# Designing a minibinder against an N-acetyltransferase domain

The target, an N-acetyltransferase domain-containing protein: MEPILSAADLVVRRYTHADLPQIRQTLIDIHADAYADAMDDEFNQRFPWFVDHWGGNPDFDCVIAWDGDEAVAFAYGAPATPKREWWREHMKAAPKKTRTFSYSELAVRTDYRKMGVAEVVTNALLDERDEDLAVLLVDITHPKVQELYESWGFRKVGERQPFPDSPVYAVMLAELPLK

The starting design, a helical minibinder of 76 residues: MDEDELFALFFIYMFGNMDEEEFLEYVKENYPEYYEVMKKLFKKYGGDFDSLKSMSMRDLNKVFKSLVKEFKKLEQ

Binder helix 1 lies on the target's aromatic residues Trp49, Phe50, His53 and Trp54. Helices 3 and 4 flank the target loop carrying Phe163, and their connecting segment meets the target strands at Ser104 and Leu137. All structures and effects on binding here are computed by prediction, not measured. Each round mutates the best design so far, called the parent.

## The connecting segment and its flanking helices

Round 1 sets Met55→Gln + Asn61→Trp against the parent, and predicted binding strongly favors the parent. Binder Met55 rests on target Leu137 and Tyr169, and binder Asn61 on target Phe43. The variant has no reliable pose, so a polar amide in a hydrophobic spot and an oversized indole are both only suspects.

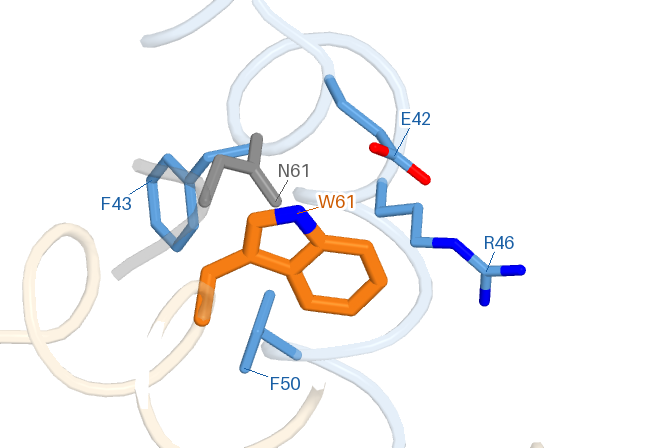
Asn61→Trp near target Phe43, Arg46 and Phe50, with the old side chain gray, the new one orange and target residues blue. Dashes in these pictures mark polar contacts in a single prediction; the discussion ignores those that don't recur across predictions.

In round 2, Tyr13→Gln + Lys53→Leu is predicted to be highly detrimental to binding. Binder Tyr13 has no lasting target contact, while binder Lys53 hydrogen-bonds through its backbone to target Ser104. Leucine could make that bond too, so the old contacts do not explain why the variant cannot be placed with confidence.

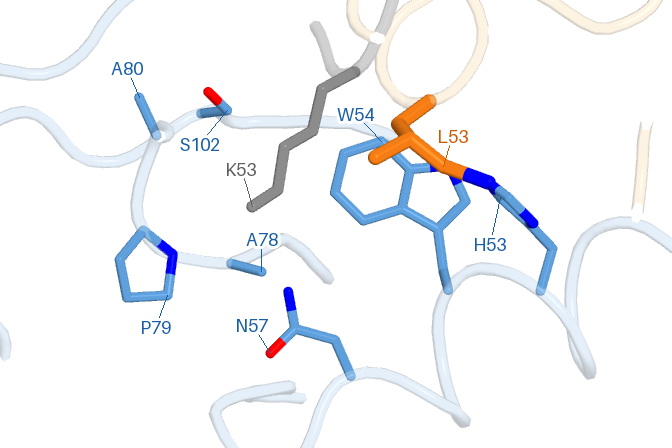
Lys53→Leu near target Trp54, Pro79 and Ser102.

Round 3 brings Asp50→Ser + Met55→Gln, and modeled binding worsens sharply. Binder Asp50 lies against target Trp86 and forms a salt bridge with target Arg84, which serine cannot do. No dependable pose emerges. Glutamine at binder position 55 is shared with round 1, hinting that target Leu137 and Tyr169 prefer a nonpolar neighbor.

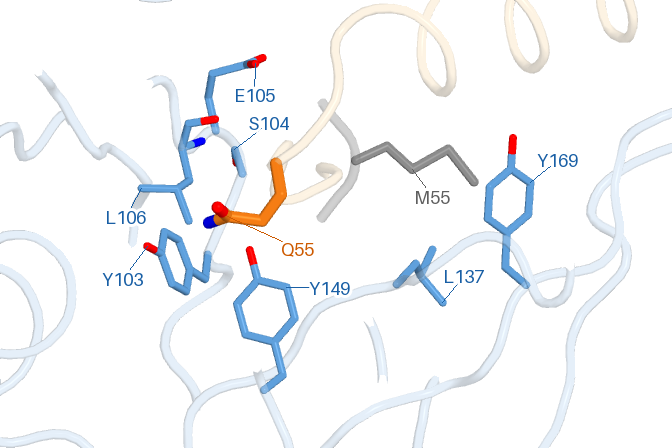
Met55→Gln, laid onto the parent's pose, near target Leu137 and Tyr169.

Round 4 models Leu60→Tyr + Leu67→Arg, which appears to impair binding severely. These helix 4 leucines cover target Phe50 and Phe163, respectively. Tyrosine adds bulk and arginine puts charge against a hydrophobic ring; either might account for the lack of a credible pose.

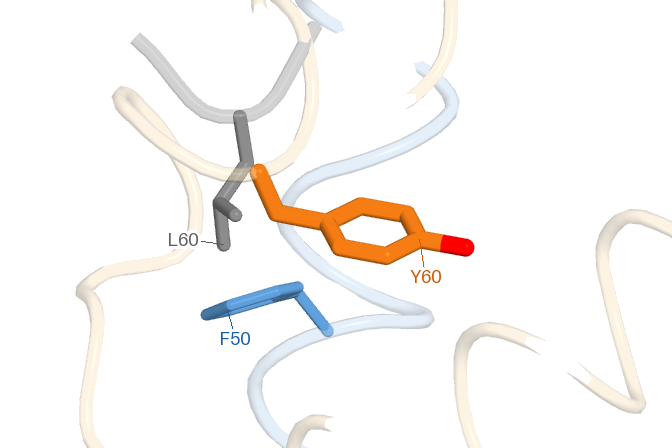
Leu60→Tyr, laid onto the parent's pose, beside target Phe50.

In round 5, Asp48→Gln + Met55→Ser greatly destabilizes the predicted complex, leaving its arrangement uncertain. Binder Asp48 touches target Pro162 and pairs with target Arg160, and glutamine lacks the charge for that pairing. Serine is too short to cover target Leu137 and Tyr169. Both polar replacements for binder Met55 thus accompany large losses, though never as lone mutations.

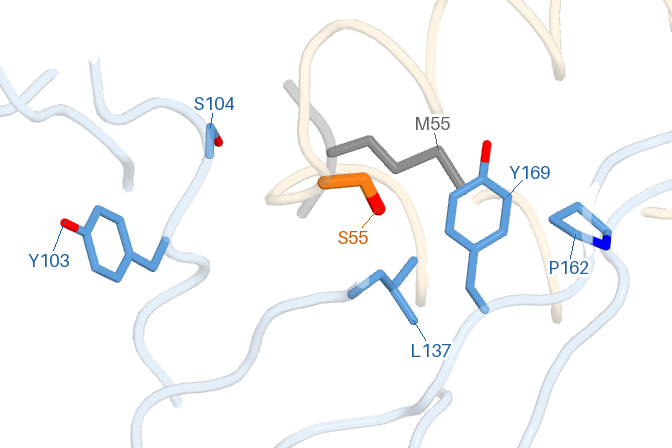
Met55→Ser, laid onto the parent's pose, near target Leu137 and Tyr169.

## The aromatic patch and the strand edge

Round 6 compares Phe15→Thr + Asp50→Ser with the parent, and predicted binding is roughly tied. Binder Thr15 keeps the phenylalanine's contacts with target Phe50 and Trp54, and adds hydrogen bonds to target His53 and Asn57. Binder Ser50 stays on target Trp86 but gives up the salt bridge to target Arg84. That bridge seems dispensable, unless the threonine compensates, which points further toward Met55→Gln in round 3. The parent is kept.

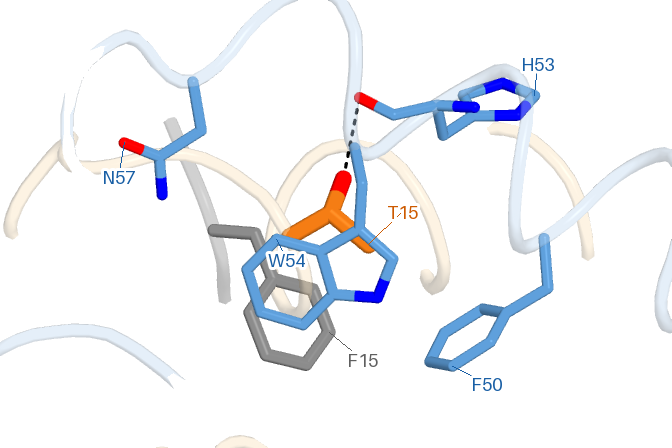
Phe15→Thr near target Phe50, His53, Trp54 and Asn57.

For modeled binding, round 7's Lys53→Leu + Ser66→Glu is very harmful, and no trustworthy pose results. Binder Ser66 hydrogen-bonds to the backbone of target Pro164 and Ser166, a role ill suited to a longer, charged glutamate. Leucine at binder position 53 recurs from round 2, suggesting that the lysine side chain matters as well.

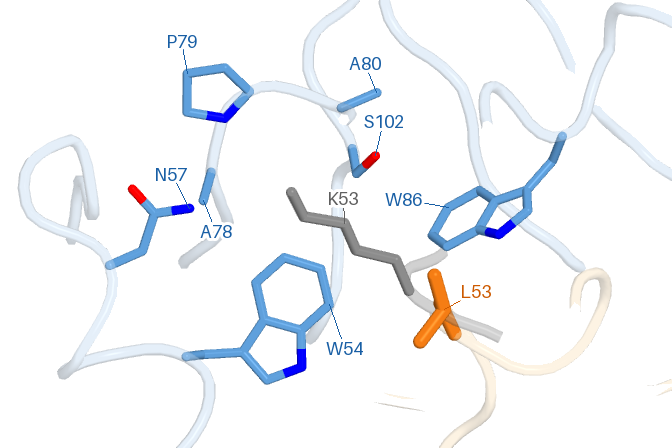
Lys53→Leu near target Pro79, Trp86 and Ser102.

With Leu52→Asp + Phe64→Gln in round 8, computed binding falls steeply and the binder's placement becomes unclear. Binder Leu52 sits against target Phe163, a poor environment for a carboxylate. Binder Phe64 only grazes target Arg46, so any cost there may arise within the binder's own fold.

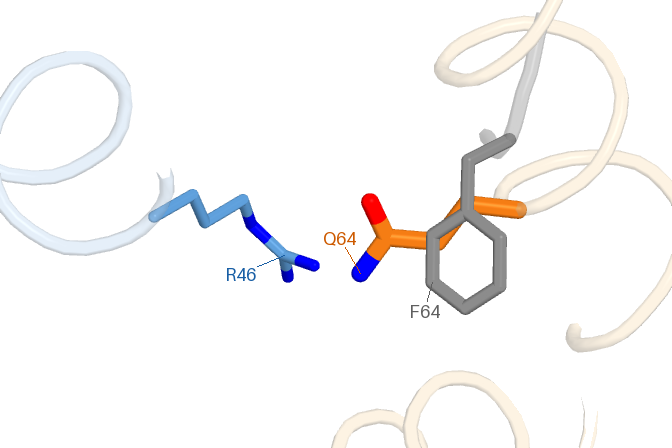
Phe64→Gln, laid onto the parent's pose, near target Arg46.

The model for round 9 carries Ser56→Asp + Lys62→Tyr, which appears to weaken binding drastically. Binder Ser56 pairs backbone to backbone with target Ser104, and aspartate would bring negative charge near target Glu105. Binder Lys62 touches target Pro167 and forms a salt bridge with target Asp139, which tyrosine cannot retain. Without a convincing pose, the cause stays open.

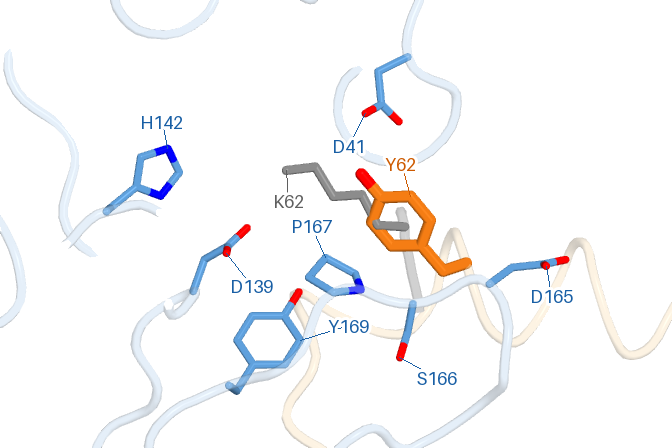
Lys62→Tyr near target Asp139, Pro167 and Tyr169.

## The rim of the site

In round 10, Gly47→Ser + Arg58→Tyr strongly stabilizes the predicted complex. Binder Ser47 keeps the glycine's backbone bond to target Arg160 and adds side-chain hydrogen bonds to target Glu89 and Arg160. Binder Tyr58 lies on target Tyr35, as the arginine did, and also reaches target Ala38, where a ring plausibly fits better than a flexible cation. Either may drive the gain, which comes despite losing the bridge from binder Lys62 to target Asp139. Both mutations enter the parent.

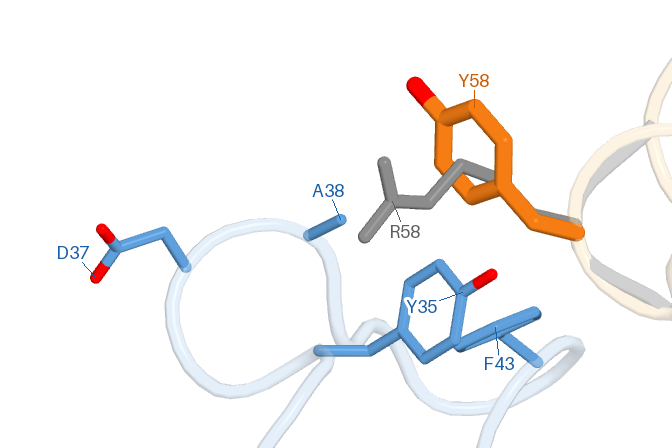
Arg58→Tyr near target Tyr35, Ala38 and Phe43.

Between round 11's Tyr13→Phe + Val63→Ala and the parent, the predicted advantage goes to the parent. Binder position 13 hardly engages the target either way. Binder Val63 touches target Pro162, Phe163 and Tyr169, whereas alanine reaches only Phe163. The thinner packing is the likelier cause, though contacts also change elsewhere.

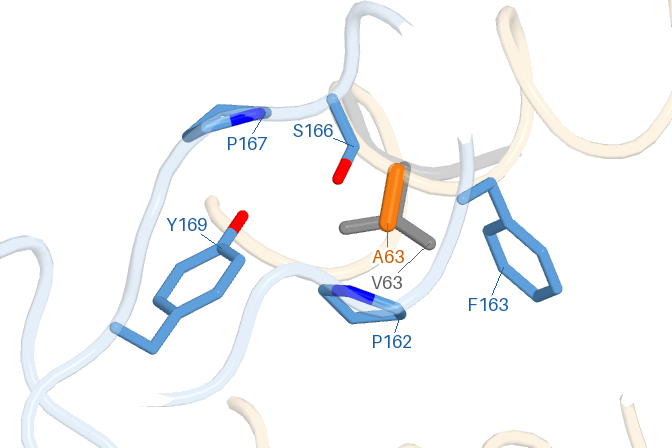
Val63→Ala near target Pro162, Phe163 and Tyr169.

Round 12's Asn17→Arg + Tyr45→Arg is expected to be detrimental to binding. Binder Arg17 gains contact with target Pro58 and a salt bridge to target Asp59, which the asparagine only brushed. Binder Arg45 still meets target Phe163 and Pro164, but probably suits them less well than tyrosine's ring. Binder Phe15 also loses a backbone bond to target Asn57. A new salt bridge evidently guarantees nothing.

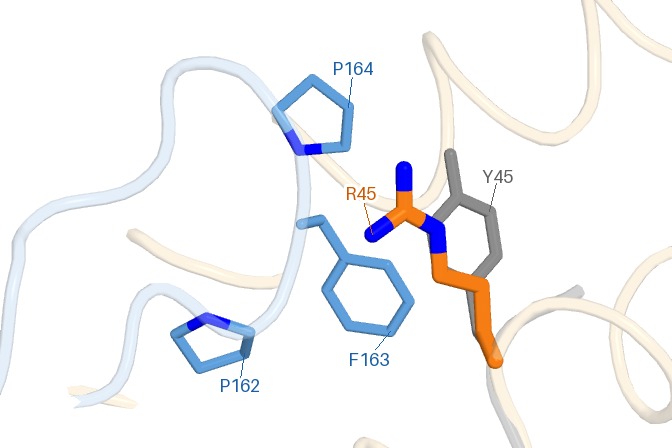
Tyr45→Arg near target Pro162, Phe163 and Pro164.

Round 13 concerns Phe49→Met + Asp59→Asn, and modeled binding improves. Binder Asp59 sits near the like-charged target Asp139; asparagine removes that pairing and stays against target Tyr169. Binder Met49 makes less contact with target Phe163 than phenylalanine did, while binder Glu70 gains contact there and binder Ser47 loses a hydrogen bond to target Arg160. Relief of repulsion is the natural inference, although it is not isolated. Both mutations are carried forward.

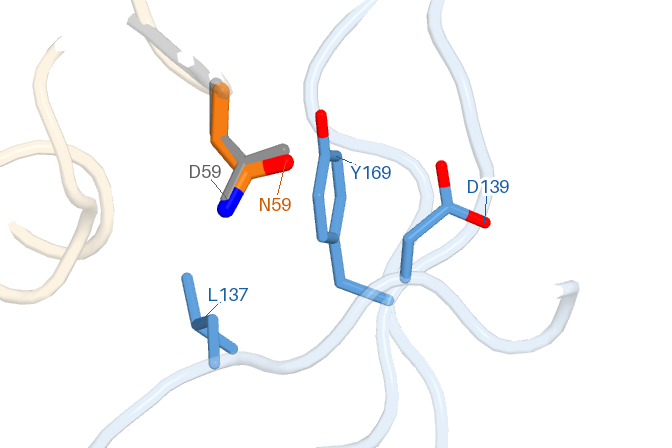
Asp59→Asn near target Leu137, Asp139 and Tyr169.

## Around target Phe163 and Trp86

Modeled in round 14 is Leu67→Met + Glu70→Tyr, and it appears to impair binding. Binder Met67 stays on target Phe163, but binder Tyr70 fails to keep the glutamate's contacts with target Phe163 and Pro164. Binder Asp48 and Leu52 also lose touch with that phenylalanine, suggesting a looser grip on the loop.

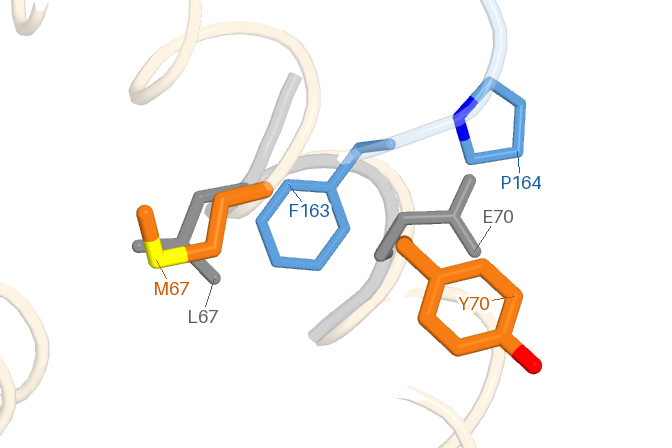
Leu67→Met + Glu70→Tyr beside target Phe163 and Pro164.

Round 15's Ser51→Gln + Lys69→Arg markedly destabilizes the computed complex. Binder Gln51 keeps the serine's contact with target Trp86 and adds a hydrogen bond to target Arg160, while binder Arg69 preserves the lysine's salt bridge to target Asp165. However, the whole binder shifts: its Leu52 leaves target Pro162 and Phe163, and its Glu20 loses a bridge to target Arg84. The longer glutamine may be acting as a wedge.

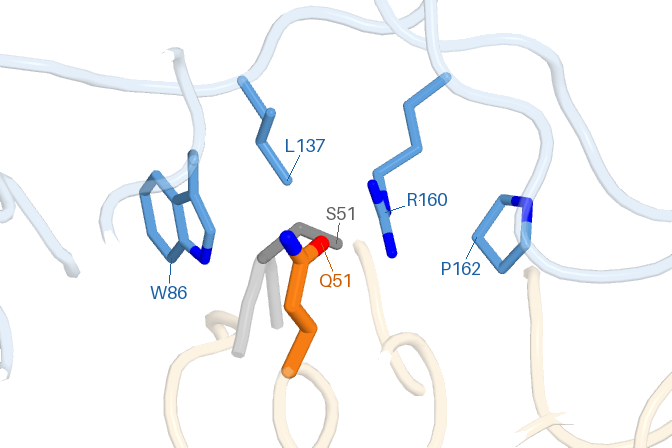
Ser51→Gln near target Trp86, Arg160 and Pro162.

In round 16, Ala8→Glu + Ser54→Ala has the edge over the parent in predicted binding. Binder Ala8 simply touches target Trp49, whereas glutamate hydrogen-bonds to target Trp49 and His53, whose ring NH groups suit a carboxylate. Binder Ala54 gives up the serine's hydrogen bond to target Ser102 but retains contact with target Val135 and Leu136 and the backbone pairing with target Leu137. A methyl group plausibly suits those nonpolar neighbors. Both mutations join the parent, with credit undivided.

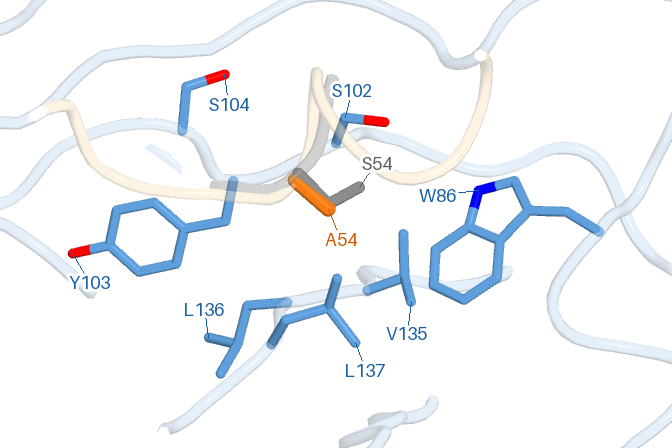
Ser54→Ala near target Ser102, Val135, Leu136 and Leu137.

For predicted binding, round 17's Ser47→Tyr + Val63→Tyr is strongly unfavorable. Binder Tyr47 rests on target Trp86 and Glu89, where the serine by now makes only glancing contacts. Binder Tyr63 keeps target Tyr169 but trades Phe163 for Ser166. Polar links to target Asn57, Lys83 and Arg84 vanish, although the bridge to target Asp139 returns. Taken with round 11, this suggests valine is about the size binder position 63 needs.

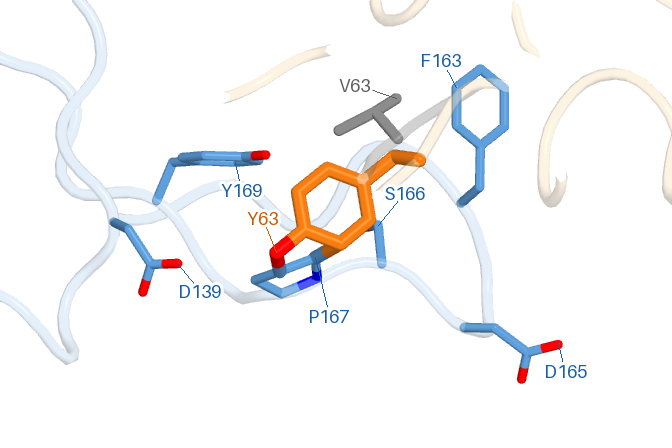
Val63→Tyr near target Phe163, Ser166 and Tyr169.

## The whole interface

The best design comes from round 16 and carries Ala8→Glu + Gly47→Ser + Phe49→Met + Ser54→Ala + Arg58→Tyr + Asp59→Asn. Its interface is confidently modeled, and its predicted binding far exceeds that of the starting design.

Its sequence: MDEDELFELFFIYMFGNMDEEEFLEYVKENYPEYYEVMKKLFKKYGSDMDSLKAMSMYNLNKVFKSLVKEFKKLEQ

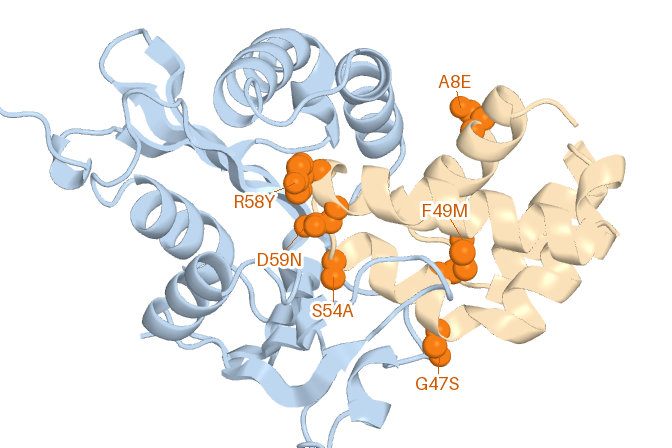
The final complex, with the target pale blue, the binder pale orange and side chains that differ from the start as orange spheres.

Because the mutations come in pairs, preferences at single positions remain inferences. The predictions favor hydrophobic cover for the target's exposed rings: binder Phe7, Phe11, Met57, Leu60 and Phe64 around target Trp49 and Phe50, and binder Tyr45, Leu52, Val63 and Leu67 around target Phe163. They favor methionine at binder position 55, against target Leu137 and Tyr169, flanked by backbone bonds from binder Lys53, Ala54 and Ser56 to the target strands.

At the edges, the models favor an aromatic at binder position 58 beside target Tyr35, a carboxylate at 8 for target Trp49 and His53, and a neutral amide at 59 near target Asp139. They also retain binder Asp48 opposite target Arg160, and small side chains at binder positions 47, 51, 54 and 66.

The predictions argue against polar residues at binder position 55, leucine at 53, new charges against target Phe163, added bulk at binder positions 47, 51 and 60, and either shrinking or greatly enlarging binder Val63. Above all, they favor keeping the packing around target Phe163 intact over adding a hydrogen bond or salt bridge elsewhere.